Side-chain replacements in a minibinder against a Vibrio pseudouridine synthase

The target was a Vibrio pseudouridine synthase, or possibly one domain of it: MSDYIELSDALELLEDKMIELALWESQQPSEHDLASSEPFALDTLSPTQWLQWVFIPKMKALIESDSEMPTGFEISPYFEQAMSDKEKLLELLPIIKQIDEAVK

The starting design was a 78-residue minibinder: ELSEEEKKELLEFAEEVIKEAAEELSGSGIELSEEEIKKYAEKIVKFIIKVFPKGKIETLKIRIRFFMKLWFYLYIPN

This is the structural model for those sequences.
Amino acid sequence: MSDYIELSDALELLEDKMIELALWESQQPSEHDLASSEPFALDTLSPTQWLQWVFIPKMKALIESDSEMPTGFEISPYFEQAMSDKEKLLELLPIIKQIDEAVK
Amino acid sequence: ELSEEEKKELLEFAEEVIKEAAEELSGSGIELSEEEIKKYAEKIVKFIIKVFPKGKIETLKIRIRFFMKLWFYLYIPN
């Protein structure tokens, strides 16, 4: 089974869970905020904004173009430290760790 | 909580990781000057210390390696 299938499934679950938790925004952040050069756009985006507007679209684009997937990274430690809403974190974290496993 | 010596060690490690990543991306037309390498190393170390203020240096090195790789894919090639 290819890494793309497991990653694609996890990204869909993440989007669905974010919608369920009212974390999926309808209004895109400004171009200035999206153009941040800082890791995880820490200066301009919340952790869940970074997921919705930067991470998920980029990963989907890589899957759709059949491009080489970046591997050997993990994102869950950032969310464990950076998300303030711990109840929502508990619901998102299993899916975020599923992503970590898919790109291991 | 990191000493100044530990921060310097972390910065030197970050520079090594960035040089390795730049070599992997050189076929993509990405070239980093020594000053750019130092700039990115300072950014990732600041980020790591801010997000993990109580982290031990060996754990922070692991975080740098993982986050730098993702950061470059999302930022540097674009």

The site combined two target loops, one bearing Pro39 and Phe40 and the other Phe73 and Glu74, with helical residues including Trp50, Pro77 and Tyr78. The binder met it with its second and third helices and the loop between them. All structures were modelled, so every effect on binding is a prediction rather than a measurement. Each mutant was made from, and compared with, the best design so far, called the template.

The first mutant had glutamate in place of the binder's Arg63, alanine in place of Phe67 and glutamine in place of Asn78. On the third helix, Arg63 had formed a salt bridge with target Glu74 and touched Pro77, while Phe67 lay against target Phe40 and Tyr78. The terminal Asn78 had only grazed target Lys58. The modelled interface deteriorated. The salt bridge vanished and Ala67 scarcely reached Phe40, and either loss could have contributed.

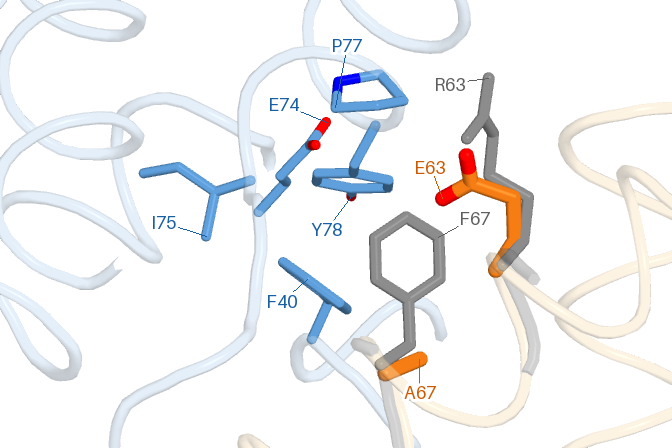
Alanine at 67 and glutamate at 63 near target Phe40, Glu74 and Tyr78, with old side chains gray, new ones orange and target residues blue. Each close-up shows one of several predicted models, with close polar atoms joined by dashes; the text counts only contacts that most of the models share.

Next came tyrosine in place of Trp71, a third-helix residue that hydrogen-bonded to the backbone of target Ser37 and covered Ser37 through Pro39. Predicted affinity was about unchanged, and the template stayed. Tyrosine kept the hydrogen bond and the Pro39 contact, which were probably the useful interactions.

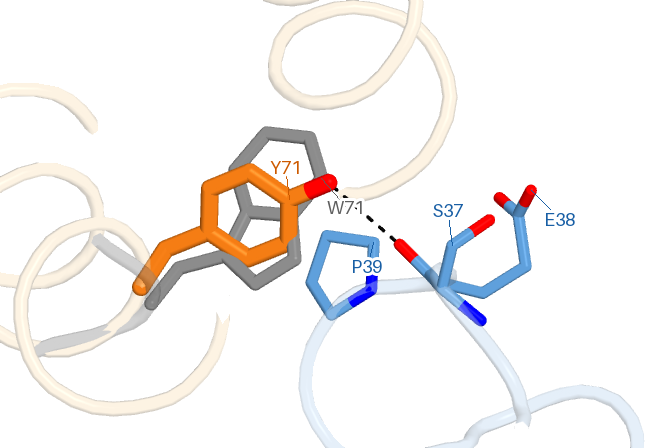
Tyrosine in place of Trp71, beside target Ser37, Glu38 and Pro39.

Isoleucine was put in place of Phe47, which reached from the second helix to target Pro39, Phe40, Leu42 and Tyr78. This mutant was a much poorer predicted binder. Ile47 retained only Pro39 and Leu42, suggesting that a hydrophobic side chain also needed length and breadth to meet the two aromatic rings.

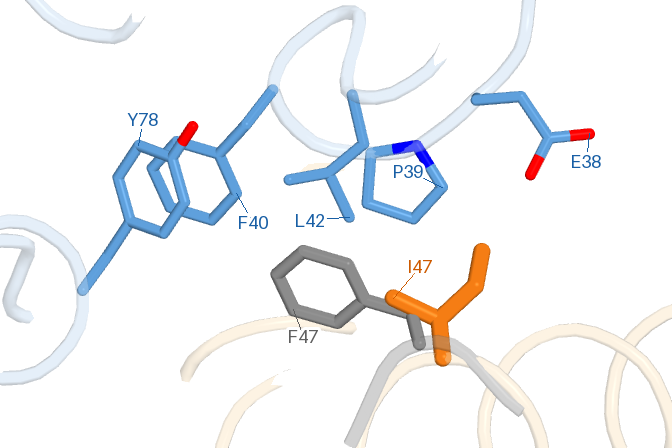
Isoleucine in place of Phe47, with target Pro39, Phe40, Leu42 and Tyr78.

Another mutant combined serine in place of Phe52, lysine in place of Phe67 and glutamine in place of Tyr73. On the target, Phe52 had touched Pro77 and Gln81, Phe67 had touched Phe40 and Tyr78, and Tyr73 had touched Pro70. The modelled interface deteriorated severely, and the binder could not be placed reliably. Trading three aromatic rings for polar groups probably removed too much hydrophobic surface.

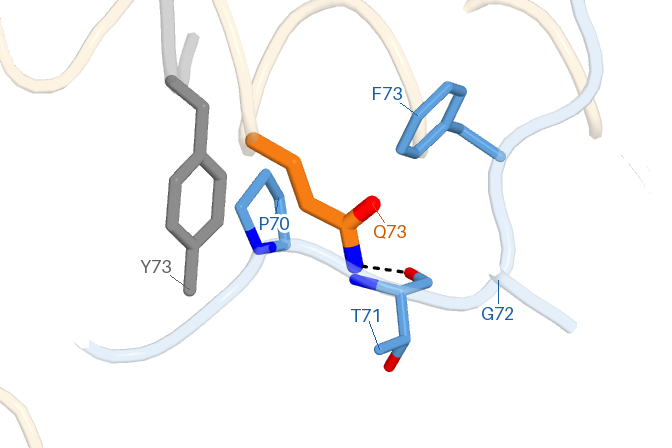
Glutamine in place of Tyr73, near target Pro70 through Phe73.

Tyrosine in place of Phe52 added a hydroxyl to the loop residue resting on target Pro77 and Gln81. It was expected to reduce affinity greatly. The Gln81 contact disappeared, and new hydrogen bonds from binder Tyr75 to target Trp50 and the Ala41 backbone did not compensate. The hydroxyl may have kept the ring from seating properly.

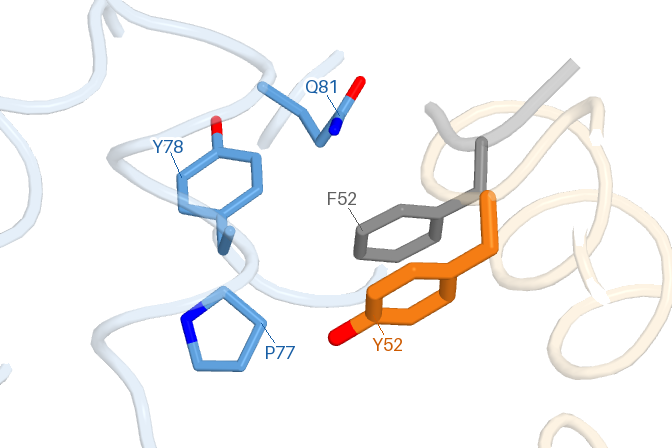
Tyrosine in place of Phe52, beside target Pro77, Tyr78 and Gln81.

The third helix then received glutamine in place of Arg63, arginine in place of Phe67 and lysine in place of Leu70. The first two had covered target Glu74, Pro77, Phe40 and Tyr78, while Leu70 sat among target Trp50, Phe55 and Phe73. The result was a far poorer predicted binder with no dependable binding mode. Burying two charges against aromatic residues would probably have been costly.

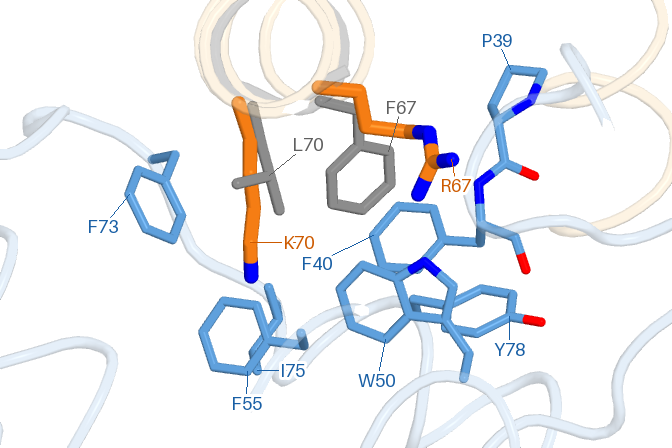
Lysine at 70 and arginine at 67, overlaid on the template's pose near target Phe40, Trp50, Phe73 and Tyr78.

Arginine in place of Ile44, the second-helix neighbour of target Pro39, was paired with tyrosine in place of Phe67, which faced target Phe40 and Tyr78. Predicted affinity fell sharply, and the binder's position became uncertain. Both replacements brought polar groups into nonpolar contacts, a plausible cause, though their effects could not be separated.

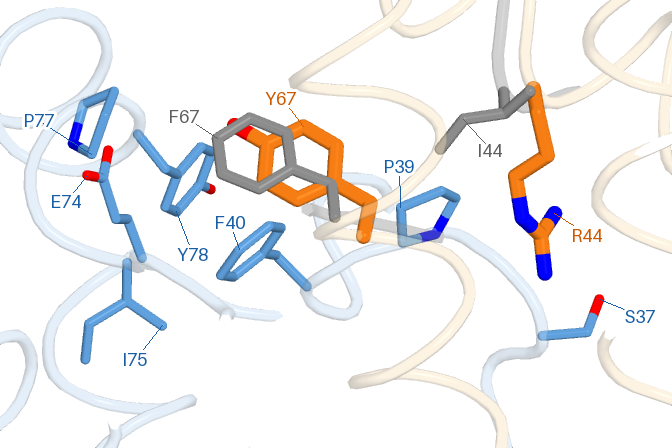
Tyrosine at 67 and arginine at 44, with target Pro39, Phe40 and Tyr78.

Tryptophan in place of Phe67 set a larger ring at that same contact with target Phe40 and Tyr78. This replacement was expected to reduce affinity. Trp67 exchanged Tyr78 for Pro39, and binder Lys69 lost its hydrogen bond to the backbone of target Thr71. The extra bulk apparently fitted less well.

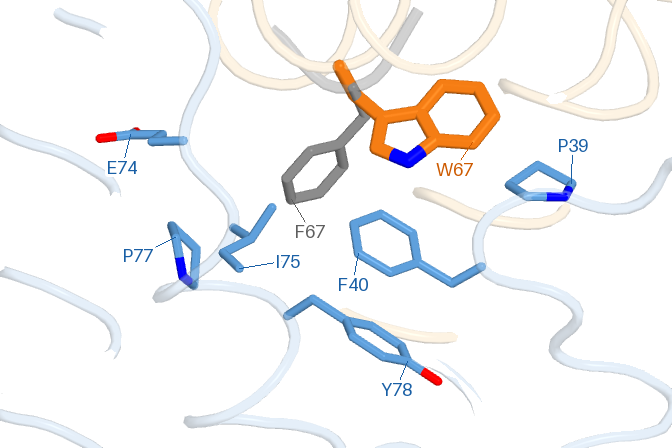
Tryptophan in place of Phe67, near target Pro39, Phe40 and Tyr78.

The next mutant carried tyrosine in place of Phe67, glutamate in place of Lys69 and phenylalanine in place of Leu70. Phe67 and Leu70 had met the target's aromatic residues, and Lys69 its Thr71 backbone. The modelled interface deteriorated greatly. Tyr67 hydrogen-bonded to the backbone of target Glu74 but left Tyr78, Phe70 added target Ile75, and Glu69 found no lasting partner. Binder Val51 and Phe52 both left target Gln81, so the larger side chains may have shifted the binder.

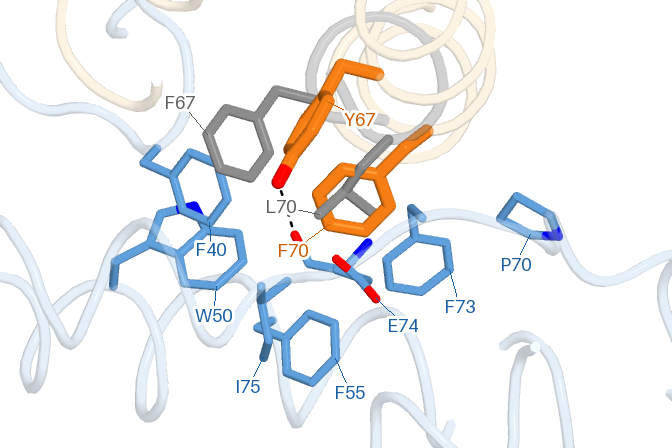
Phenylalanine at 70 and tyrosine at 67, among target Phe40, Trp50, Phe73 and Glu74.

Isoleucine in place of Leu70 moved the branch point of the side chain facing target Trp50, Phe55 and Phe73. The modelled interface improved, and this mutant became the template. Ile70 touched only Phe73, while binder Phe67 gained target Pro77. The helix may have settled more comfortably, but the contacts alone did not explain the gain.

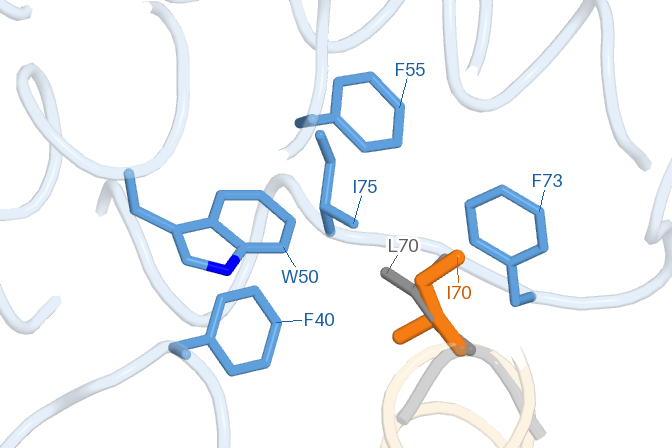
Isoleucine in place of Leu70, with target Trp50, Phe55 and Phe73.

On this template, leucine was tried in place of Arg63, the partner of target Glu74 and Pro77. The mutant was a much poorer predicted binder, and no trustworthy complex emerged. A long, positive side chain probably suited the surroundings of the acidic Glu74 better than a shorter, nonpolar one.

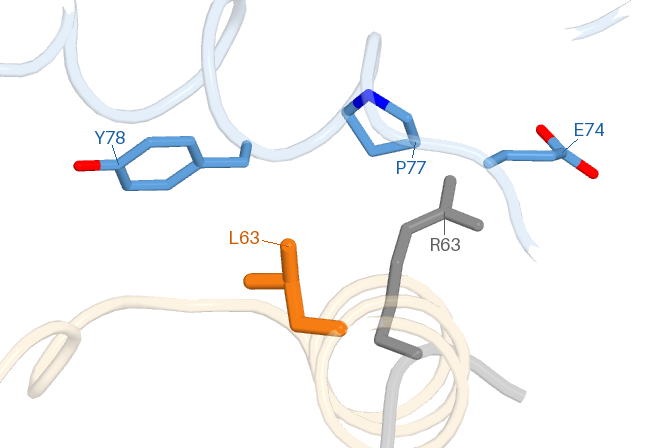
Leucine in place of Arg63, near target Glu74, Pro77 and Tyr78.

Tryptophan went in place of Tyr73, which now touched target Leu62 and Pro70 from the third helix. Expected affinity stayed about level, so the replacement was not kept. The larger ring added target Lys58 and Met59, contacts that seemed to be worth little on their own.

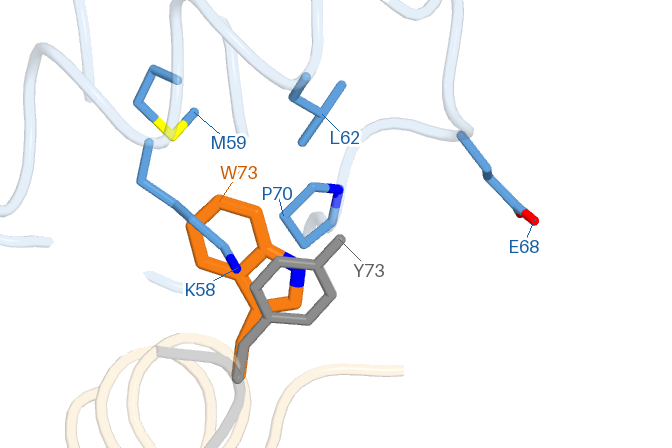
Tryptophan in place of Tyr73, beside target Lys58, Met59, Leu62 and Pro70.

Methionine in place of Tyr73 offered a flexible chain to the same target pair, Leu62 and Pro70. The modelled interface was about as good as before, and the template stood. Met73 lay against target Met59 and Pro70, suggesting that this position accepted several large, mostly nonpolar side chains.

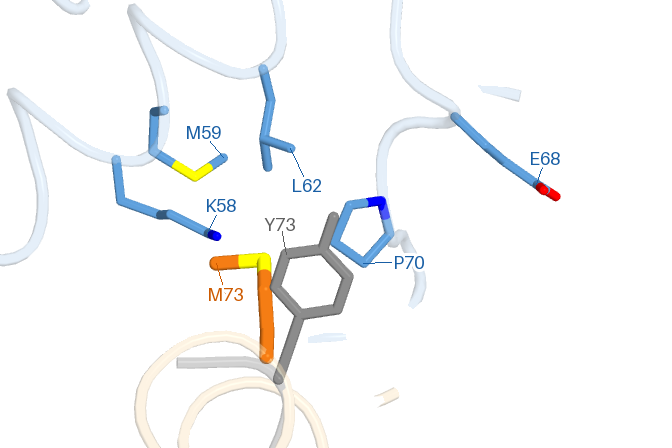
Methionine in place of Tyr73, beside target Met59, Leu62 and Pro70.

Valine in place of Phe52 shortened the loop side chain over target Pro77 and Gln81. A large reduction in affinity was predicted. Val52 made no persistent contact with the target, most likely because it could not span the gap.

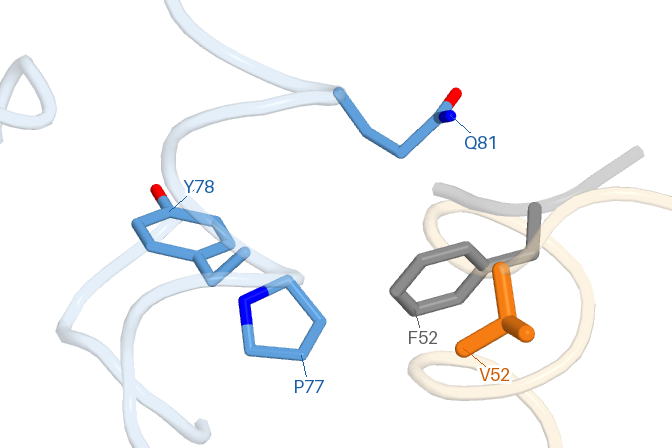
Valine in place of Phe52, with target Pro77, Tyr78 and Gln81.

Histidine in place of Gly27, valine in place of Phe66 and tryptophan in place of Tyr73 came together. Gly27, on the first helix, had no regular target partner, Phe66 lay along target Gly72 through Glu74, and Tyr73 met target Leu62 and Pro70. This was a better predicted binder and became the template. Val66 kept target Phe73 and Glu74, Trp73 again added target Lys58 and Met59, and His27 stayed out of the interface. Since Trp73 alone had been neutral, the gain probably involved at least one other replacement.

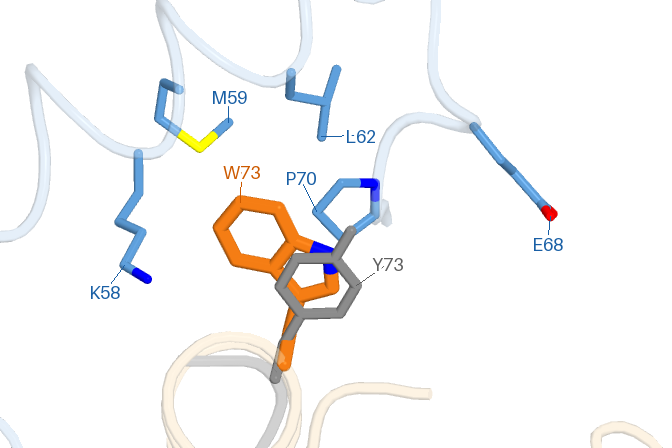
Tryptophan in place of Tyr73, near target Lys58, Met59, Leu62 and Pro70.

Lysine was then put in place of Val66, which touched target Phe73 and Glu74, and valine in place of Tyr75, which touched target Ser37. The pair was expected to enhance affinity, and both were carried forward. Lys66 lay against Glu74 and Val75 kept Ser37, although binder Lys43 and Lys69 lost their hydrogen bonds to the target. Positive charge near Glu74 may have helped, but Lys66 formed no salt bridge and neither replacement was tried alone.

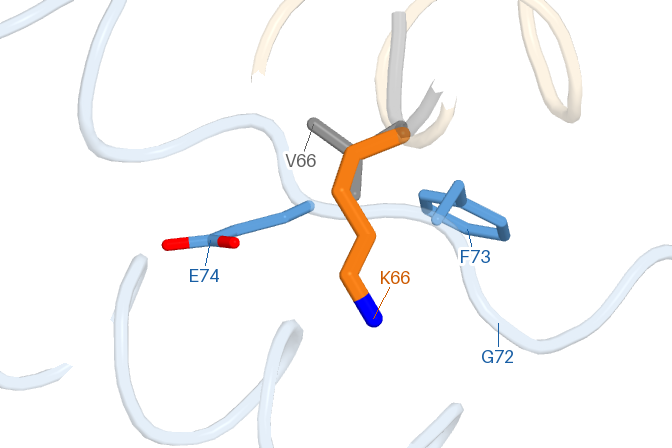
Lysine in place of Val66, beside target Gly72, Phe73 and Glu74.

A further mutant had glutamate in place of Lys8, alanine in place of Phe47 and asparagine in place of Leu60. Only Phe47 had consistently touched the target, at Pro39, Phe40, Leu42 and Tyr78. The modelled interface deteriorated sharply. Ala47 reached only Pro39, and the other two new residues stayed clear of the target. Given the earlier isoleucine result at 47, the missing ring was the likeliest cause.

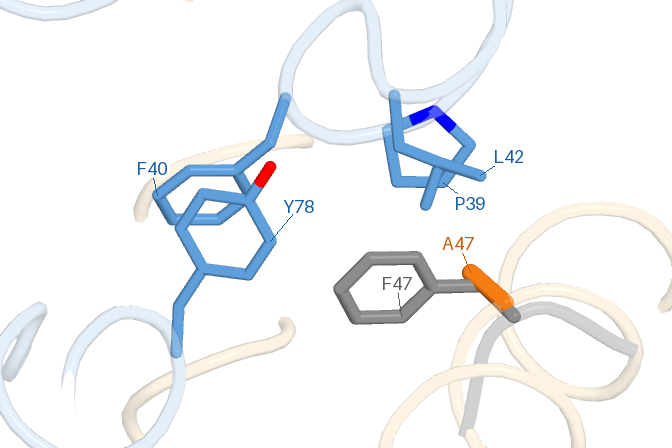
Alanine in place of Phe47, with target Pro39, Phe40, Leu42 and Tyr78.

Methionines in place of Val51 and Ile70 were combined with tyrosine in place of Leu74. On the target, Val51 had touched Tyr78 and Gln81, Ile70 had touched Phe55 and Phe73, and Leu74 had touched Trp50, Val54 and Lys58. The set was expected to reduce affinity greatly. Met51 lost Gln81, and Met70 traded Phe55 for target Phe40 and Trp50. Tyr74 added hydrogen bonds to Trp50 and the Phe40 backbone, but the longer side chains may have crowded the interface.

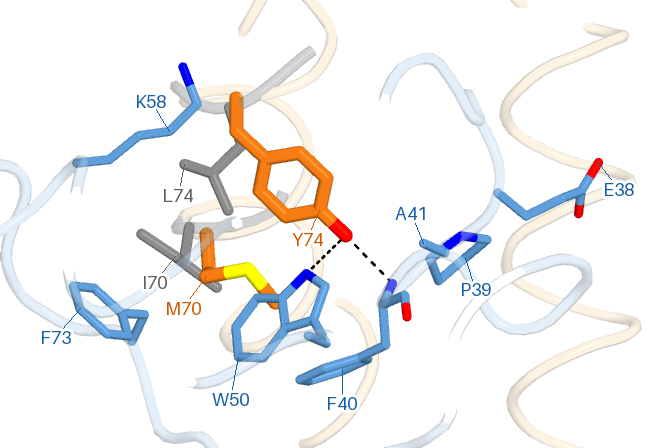
Tyrosine at 74 and methionine at 70, among target Phe40, Trp50, Lys58 and Phe73.

The best design carried His27, Lys66, Ile70, Trp73 and Val75, had a confidently modelled interface, and was a far better predicted binder than the start: ELSEEEKKELLEFAEEVIKEAAEELSHSGIELSEEEIKKYAEKIVKFIIKVFPKGKIETLKIRIRKFMKIWFWLVIPN

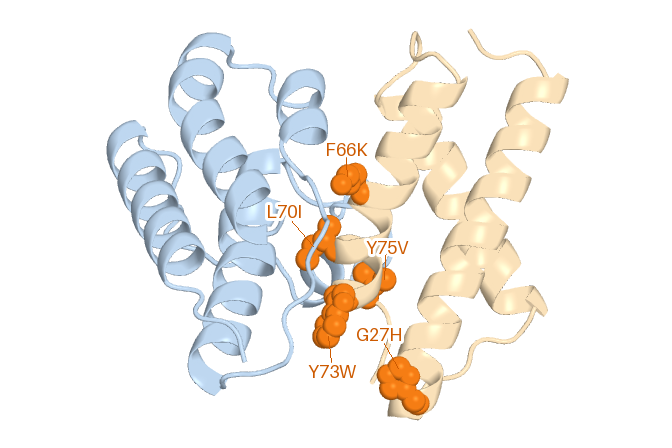
The final complex, with the target pale blue, the binder pale orange and side chains that differ from the start as orange spheres.

The predictions favored a hydrophobic face built on three binder phenylalanines: Phe47 and Phe67 against target Phe40 and Tyr78, and Phe52 against target Pro77 and Gln81. Every mutant that altered one fared worse, even with another aromatic residue. They also favored isoleucine at binder position 70, facing target Phe73, and arginine at 63, although its salt bridge was absent from the best design. Binder Ile44, Val51 and Leu74 completed the nonpolar face but were never varied alone.

The models allowed more freedom elsewhere on the binder, accepting tryptophan or tyrosine at 71, several large side chains at 73, and lysine at 66 together with valine at 75. They disfavored shrinking or enlarging the three central rings and bringing charges onto the target's aromatic patch, and extra hydrogen bonds did not rescue mutants whose packing was disturbed.